Interviewer: The target is a CheY or CheY-like receiver domain from Ohtaekwangia koreensis.

Target sequence: MSMDKKTILVVDDESINHFIYEKLLNTIGWSNKVYSAYSGSEALEIVKDHCRGLVSMPDLILLDLHMPRMNGFDFIREFKALDCLEGKQDRVVIAVVSSSLDPAEHEKARSLGARHIFSKPLSSDQLESLAEIEFN

Starting nanobody, numbered sequentially along the chain: QVQLQESGGGLVQPGGSLRLSCAASGFTFSDYDMRWYRQAPGEEREFVAFIDPSGGKINYADSVKGRFTISRDNGKNTLYLQMNSLKPEDTAVYFCVAHAPWTRWSWGQGTQVTVSS

Predicted structure:
């Protein structure tokens, strides 16, 4: 399985988590096409860059739930509503990576379309398993 | 630390022209994607134009295509927006925006453009 052709979008409001993601993705060789966003709004602008012909559509979104202003639930709703993606949103794997252990929040994320829910910190084994399931 | 300072805004009649500049410091300008956004009163910030580090990829909002030209001078760490055939609906605060992989989007303070009919 090869992730070197896949585009990953990382969305988290804390710098330490981006540092962790950078190290993790570099270690497993998945760092070739990674975009990072520190808010739901930045993440939406990166997705809209695809509509502008500037970047590839993300294959995988690693998404924090608890972010100021536009939280992860709001991001999923806005992402699903983008007309310029022409319904291709279902091709995108949304994986929530959260500090929350609340089953109600996990179920809410699933109902909005998250296909995976992980606790922080994310491990290389979890990512590799996700790729086996979704991209094989 | 990323610092972005816009200049060149002002009052202009419809059909007129303005050239905005954005002076950048505190980072390696030639590694960054650069953008212009604008915000009219009571509106959300709106994408205007994009230019990649080399100048090889450029894109505009449909509302400004053919009238605005984004450019950059990596030797002077400066981003430009040439605005021609200005319309009242172009009235807004214009923001310079910088971004590179694994960085926050950095926003300037903005410069006011007013197109009075």
């Amino acid at each position: 399985m090869s992730m070197d052709k896949k585009t990953i979008l990382v969305v988290d409001d804390e710098s330490i988590n981006h540092f962790i993601y950078e190290k993790l993705l570099n270690t497993i060789g998945w760092s070739n096409k990674v975009y990072s966003a520190y808010s739901g709004s930045e993440a939406l602008e990166i997705v809209k860059d695809h509509c502008r012909g500037l970047v590839s559509m993300p294959d995988l979104i690693l998404l924090d739930l608890h972010m100021p202003r536009m939280n992860g639930f709001d991001f999923i709703r806005e992402f699903k509503a983008l007309d310029c993606l022409e319904g291709k949103q279902d091709r995108v794997v949304i994986a929530v990576v959260s500090s929350s252990l609340d089953p109600a929040e996990h179920e809410k994320a699933r109902s909005l379309g998250a296909r995976h829910i992980f606790s922080k910190p994310l491990s290389s084994d979890q990512l590799e398993s996700l790729a086996e399931i979704e991209f094989n | 630390q990323v610092q972005l300072q816009e200049s060149g805004g002002g009052l202009v009649q419809p059909g007129g022209s303005l050239r905005l500049s954005c002076a950048a410091s505190g980072f390696t300008f030639s590694d960054y994607d650069m953008r212009w956004y604008r915000q009219a009163p009571g509106e959300e910030r709106e994408f205007v134009a994009f230019i990649d580090p080399s100048g090889g990829k450029i894109n505009y909002a449909d509302s400004v295509k053919g009238r605005f030209t984004i450019s950059r001078d990596n030797g002077k760490n400066t981003l430009y927006l040439q605005m021609n055939s200005l319309k009242p609906e172009d009235t807004a605060v214009y923001f310079c925006v910088a971004h590179a992989p694994w960085t926050r989007w950095s926003w300037g303070q903005g410069t006011q453009v007013t197109v009075s009919s």

Designer: Every structure and binding outcome here is computed rather than measured.

Interviewer: In the binder's CDR3, Trp102 packs against target Val10, His18, Tyr21, Glu22, Leu25, Val34 and Ser36, while Thr103 grazes Ser36 and Tyr38. Would Trp102→Lys/Thr103→Glu likely compromise the binder's hold?

Designer: Unlikely; the predicted hold stays about the same, so the start remains the incumbent. Both new residues make only glancing contact, and position 102 loses its backbone hydrogen bonds. Binder Pro101, however, gains packing against target Tyr35 and a backbone hydrogen bond with Ser36, which may compensate.

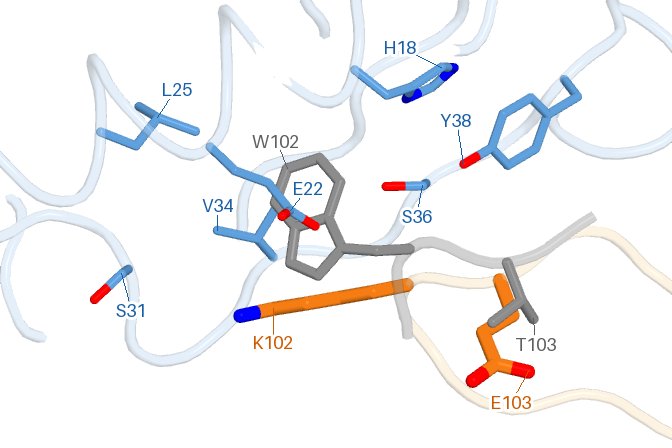
Trp102→Lys/Thr103→Glu near target Glu22, Ser36 and Tyr38, with old side chains gray, new ones orange and target residues blue. Only one of the repeated predictions is pictured each time, with dashes for its possible hydrogen bonds; the discussion ignores those that don't recur across predictions.

Interviewer: Binder Arg35, in CDR1, forms a salt bridge with target Asp49. Is Arg35→Gly affinity-enhancing, affinity-reducing or neutral?

Designer: Strongly affinity-reducing, by prediction, and no reliable pose emerges. Glycine has no side chain to reach Asp49, so that charge pair is probably an anchor.

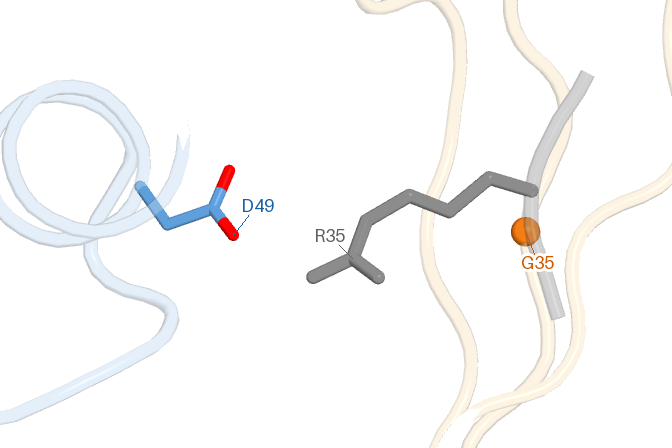
Arg35→Gly beside target Asp49.

Interviewer: In CDR2, Phe50 and Asn59 lie against target Leu54, and Asn59 hydrogen-bonds to Arg52's backbone. Trp102 still has its broad contact. Estimate whether Phe50→Val/Asn59→Asp/Trp102→Lys improves, impairs or maintains binding.

Designer: It improves predicted binding and becomes the incumbent. Val50 keeps the Leu54 contact, Asp59 packs against Arg52, and Lys102 touches only lightly. Binder His99 gains packing on target Ile46, although binder Lys57 loses its hydrogen bond to Leu54's backbone. Like charges also draw close: binder Asp33 to target Asp49, and binder Arg35 to target Arg52. An acid may suit the positive Arg52, but no single substitution can take the credit.

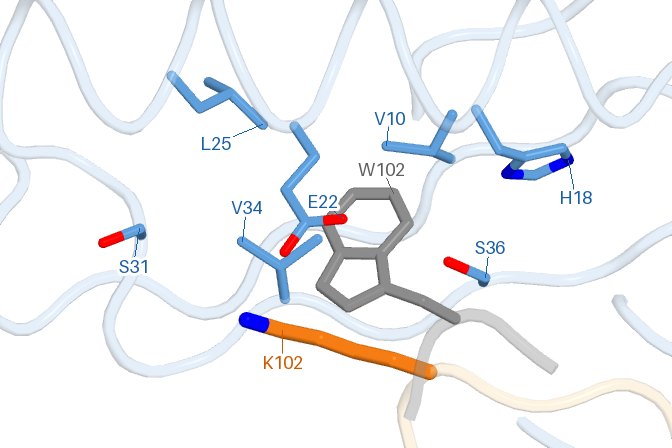
Trp102→Lys near target His18, Glu22, Leu25 and Val34.

Interviewer: Binder Asp59 now rests on target Arg52, Lys102 brushes Glu22 and the Ser36 region, and Arg104 hydrogen-bonds to Ser15 while packing on Tyr38. Would Asp59→Trp/Lys102→Gly/Arg104→Leu weaken the hold?

Designer: Yes, the predicted hold is much weaker, with no dependable pose. Tryptophan may crowd Arg52, glycine may loosen the loop, and leucine's side chain cannot hydrogen-bond. Any of these could be responsible.

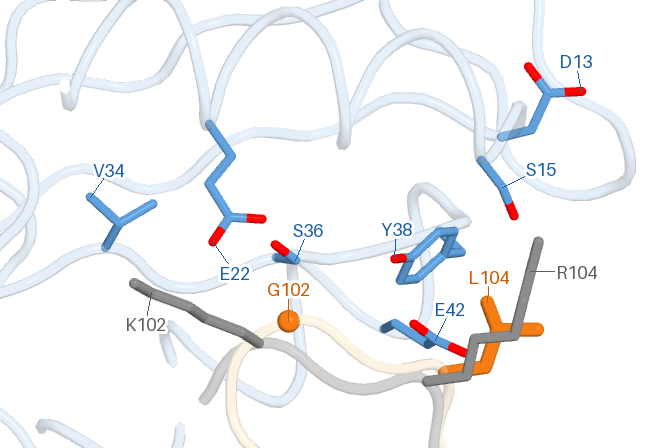
Lys102→Gly/Arg104→Leu laid onto the earlier design's pose, near target Ser15, Glu22 and Tyr38.

Interviewer: Binder Asp31, in CDR1, has no consistent target contact, and Thr103 only skims target Ser36 and Tyr38. How would you classify Asp31→Ser/Thr103→Glu?

Designer: As affinity-enhancing in the prediction, making it the new incumbent. The contacts don't explain why: Ser31 still has no steady partner, and Glu103 skims the same residues.

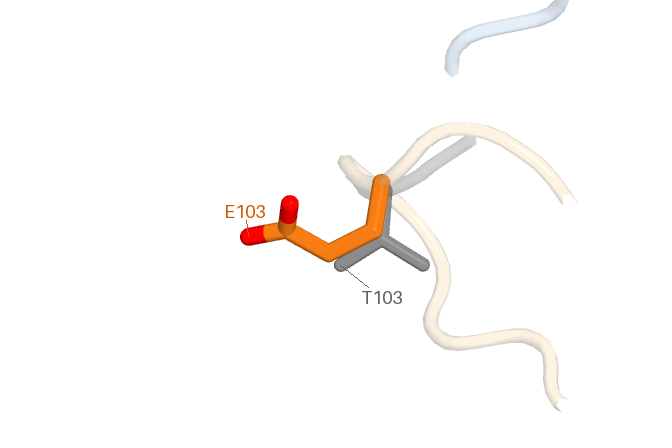
Thr103→Glu, with no target residue close enough to be drawn.

Interviewer: Binder Trp105, in CDR3, packs against the target helix at Glu42 and Glu45. What is your estimate for Trp105→Phe?

Designer: Binding is predicted to improve, and this design takes over as incumbent. Phe105 keeps both contacts, adds Ile46 and makes a backbone hydrogen bond to Glu42. The smaller ring probably settles more snugly against hydrophobic Ile46 and the carbon stems of the glutamates.

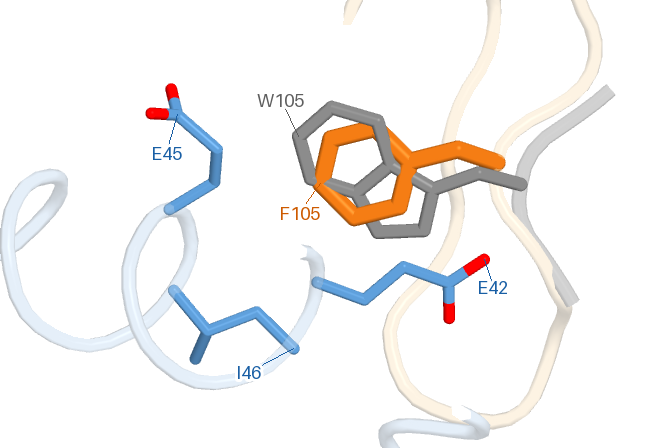
Trp105→Phe against target Glu42, Glu45 and Ile46.

Interviewer: Binder Asp33 sits near target Asp49, Arg35 bridges to that same acid, and Arg104 engages Ser15 and Tyr38. Would Asp33→Leu/Arg35→Lys/Arg104→Val compromise the hold?

Designer: Yes, severely, according to the prediction. Leu33 trades a like-charge pairing for packing on target Leu54, and Lys35 preserves the salt bridge. Val104 still touches Tyr38 but loses the Ser15 hydrogen bond. That loss is a plausible cause, though the other substitutions may contribute.

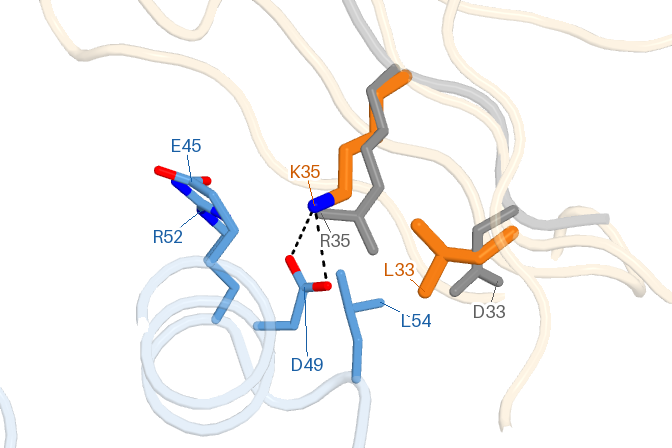
Arg35→Lys/Asp33→Leu near target Asp49, Arg52 and Leu54.

Interviewer: Binder Arg35 pairs with target Asp49 but also lies near the positive Arg52. Which class does Arg35→Tyr fall into?

Designer: Affinity-reducing, by a wide predicted margin, and the binder finds no convincing placement. Both glycine and tyrosine fare badly here, suggesting that the charge pair matters more than bulk or relief from Arg52.

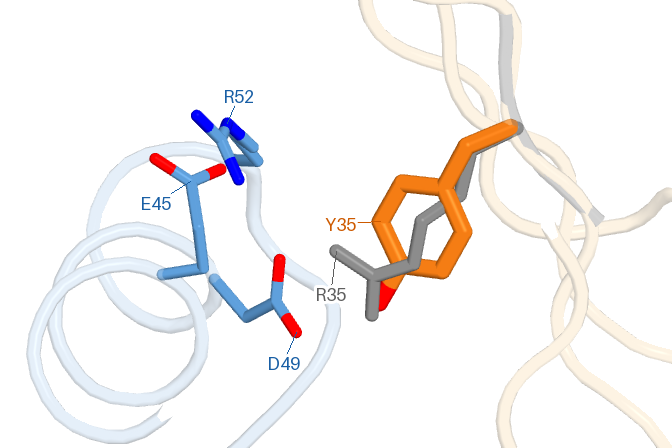
Arg35→Tyr laid onto the earlier design's pose, near target Glu45, Asp49 and Arg52.

Interviewer: Take binder Asp33 beside target Asp49, Arg104 on Ser15 and Tyr38, and Phe105 on Glu42, Glu45 and Ile46. Does Asp33→Glu/Arg104→Ser/Phe105→Tyr improve, impair or maintain binding?

Designer: It is predicted to impair binding greatly. Glu33 keeps the like-charge pairing. Ser104 stays on Tyr38 but hydrogen-bonds to Glu42 instead of Ser15, and Tyr105 loses Ile46. The new hydrogen bond seems not to make up for what is lost, though the effects can't be separated.

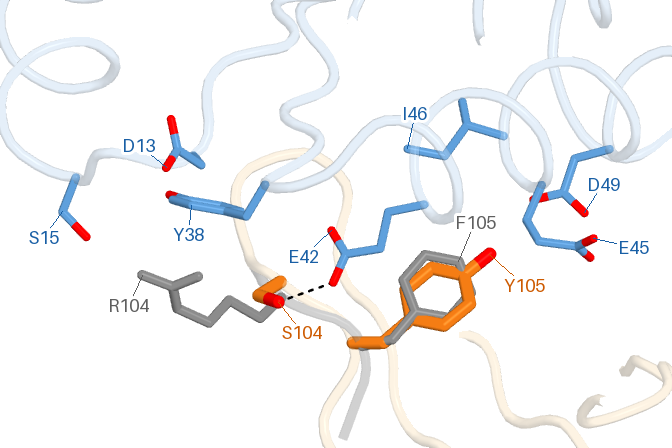
Phe105→Tyr/Arg104→Ser near target Ser15, Tyr38, Glu42 and Ile46.

Interviewer: With binder Arg104 still contacting target Ser15 and Tyr38, would Arg104→Tyr alone loosen the hold?

Designer: Yes, the modelled hold is far weaker. Tyr104 packs against Tyr38, but the Ser15 bond disappears. Packing alone appears insufficient. Arginine's long reach and hydrogen-bond donors probably matter, as may its positive charge near target Asp13.

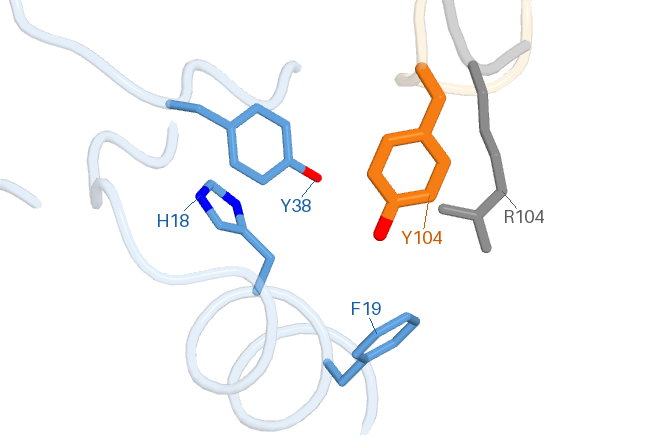
Arg104→Tyr near target His18, Phe19 and Tyr38, with the old binder laid onto the new pose.

Interviewer: Binder Val50 touches target Leu54, Arg104 reaches Ser15 and Tyr38, and Phe105 covers Glu42, Glu45 and Ile46. Classify Val50→Ile/Arg104→Asn/Phe105→His.

Designer: Sharply affinity-reducing, as computed, with no trustworthy pose. Isoleucine is a modest change, so I suspect the CDR3 pair more: asparagine lacks arginine's length and charge, and histidine is more polar than phenylalanine.

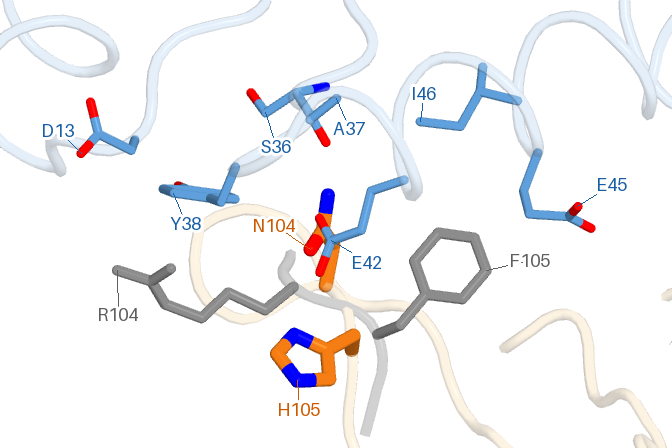
Arg104→Asn/Phe105→His laid onto the earlier design's pose, near target Asp13, Tyr38, Glu42 and Ile46.

Interviewer: Binder Val50 lies on target Leu54, Glu103 grazes Ser36 and Tyr38, and Phe105 sits on the Glu42 helix. What do you estimate for Val50→Phe/Glu103→Thr/Phe105→Ile?

Designer: A large predicted impairment, and the pose becomes uncertain. Two substitutions restore starting residues, which may give back earlier gains. The third replaces a flat ring with a branched side chain that may fit the helix poorly.

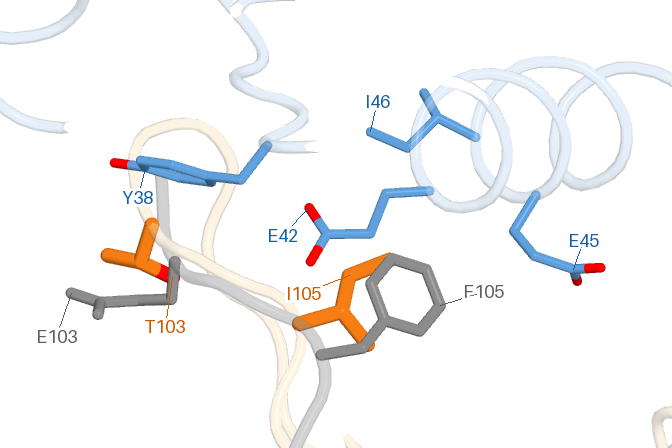
Phe105→Ile/Glu103→Thr near target Tyr38, Glu42, Glu45 and Ile46.

Interviewer: Binder Phe105 packs on target Glu42, Glu45 and Ile46, and its backbone bonds to Glu42. Would Phe105→Leu compromise the hold?

Designer: Yes, the prediction falls steeply. Leu105 retains only the Glu42 packing and loses the backbone hydrogen bond. Hydrophobicity alone seems inadequate, and a broad aromatic face is probably needed to span these residues.

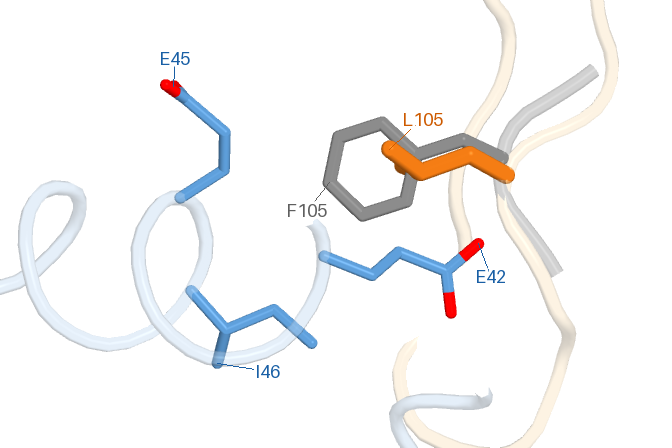
Phe105→Leu against target Glu42, Glu45 and Ile46.

Interviewer: Binder Asp33 remains close to the like-charged target Asp49. Is Asp33→Thr enhancing, reducing or neutral?

Designer: Neutral in predicted affinity, so the incumbent stays. Thr33 removes the like-charge pairing and brushes target Leu54, which binder Lys57 now packs against. The neighbouring acids apparently cost little.

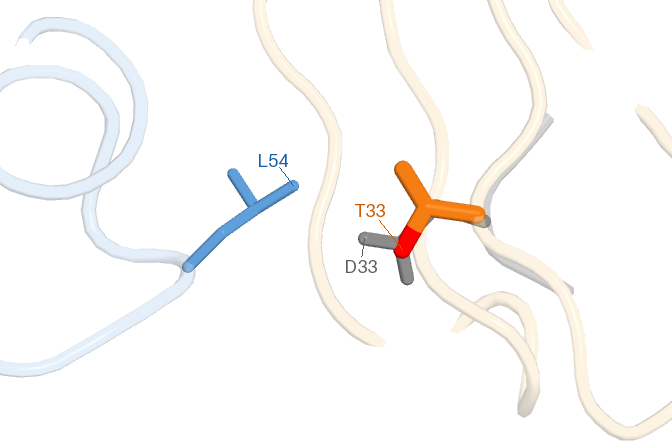
Asp33→Thr beside target Leu54.

Interviewer: Binder Asp59 packs against target Arg52. Does Asp59→Phe improve, impair or maintain binding?

Designer: Predicted binding is badly impaired, and no pose is well supported. Asparagine and aspartate are both accommodated here, whereas phenylalanine and the tryptophan-bearing design are not. The site probably prefers a small polar residue.

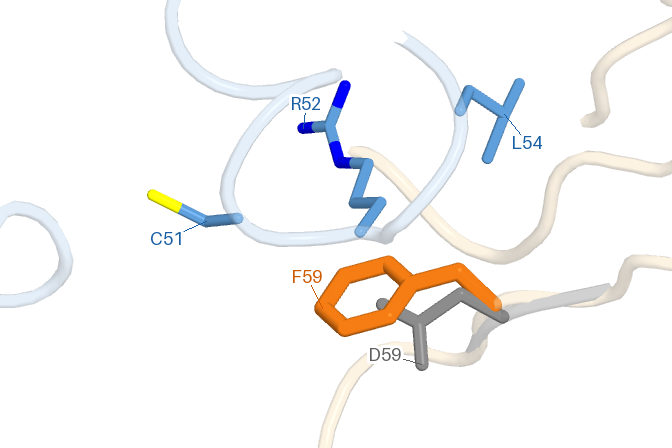
Asp59→Phe laid onto the earlier design's pose, near target Cys51, Arg52 and Leu54.

Interviewer: Binder Asp33 neighbours target Asp49, Glu103 skims Ser36 and Tyr38, and Phe105 contacts Glu42, Glu45 and Ile46. Would Asp33→Ser/Glu103→Val/Phe105→Tyr weaken the hold?

Designer: Yes, the expected hold drops greatly, without a credible pose. Position 33 tolerates threonine, so suspicion falls more on valine's effect on the loop or tyrosine's added hydroxyl. Neither is tested alone.

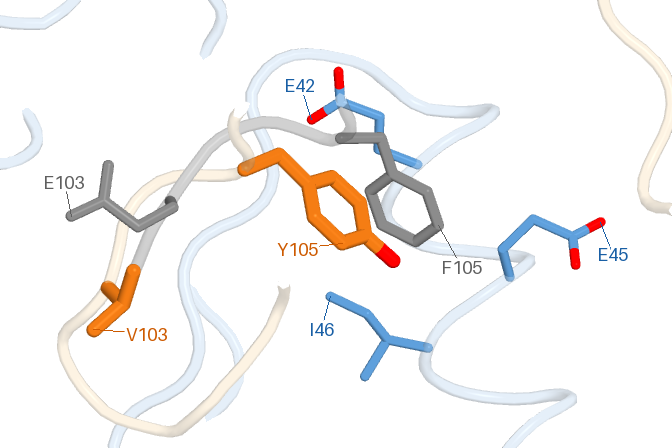
Phe105→Tyr/Glu103→Val near target Glu42, Glu45 and Ile46.

Interviewer: Which design comes out best overall?

Designer: The incumbent carrying Asp31→Ser/Phe50→Val/Asn59→Asp/Trp102→Lys/Thr103→Glu/Trp105→Phe. Its predicted binding is far better than the start's, and its interface is modelled with confidence.

Final sequence: QVQLQESGGGLVQPGGSLRLSCAASGFTFSSYDMRWYRQAPGEEREFVAVIDPSGGKIDYADSVKGRFTISRDNGKNTLYLQMNSLKPEDTAVYFCVAHAPKERFSWGQGTQVTVSS

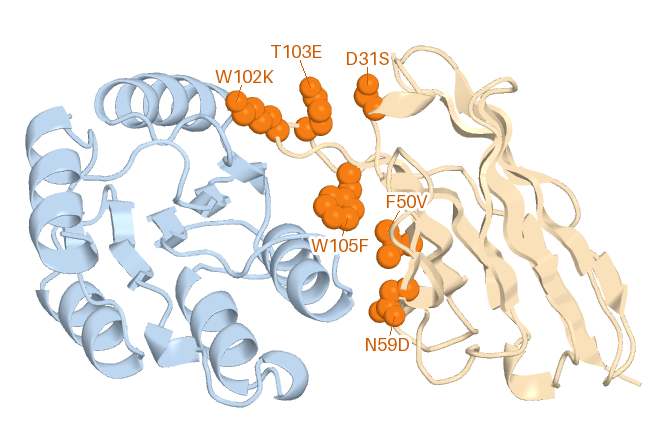
The whole final complex, with the target pale blue, the binder pale orange and side chains that differ from the start as orange spheres.

Interviewer: What does this target want from a binder?

Designer: The predictions favor three main features: arginine at binder position 35 to pair with target Asp49, arginine at 104 to reach Ser15 while lying on Tyr38, and phenylalanine at 105 to cover Glu42, Glu45 and Ile46. They also favor a small polar residue at 59, beside target Arg52.

In the final model, supporting binder contacts include Tyr37 with target Glu45, Phe47 with Arg52, Val50 with Leu54, His99 with Ile46, and Pro101 with Tyr35 and Ser36. Binder Lys102 forms a salt bridge with target Glu22 there, and the original tryptophan appears dispensable. Binder Ser31 and Glu103 help as a pair for unclear reasons, while position 33 accepts aspartate or threonine.

The predictions argue against removing the charge at 35, replacing Arg104, putting a large aromatic at 59, or exchanging the ring at 105 for an aliphatic side chain.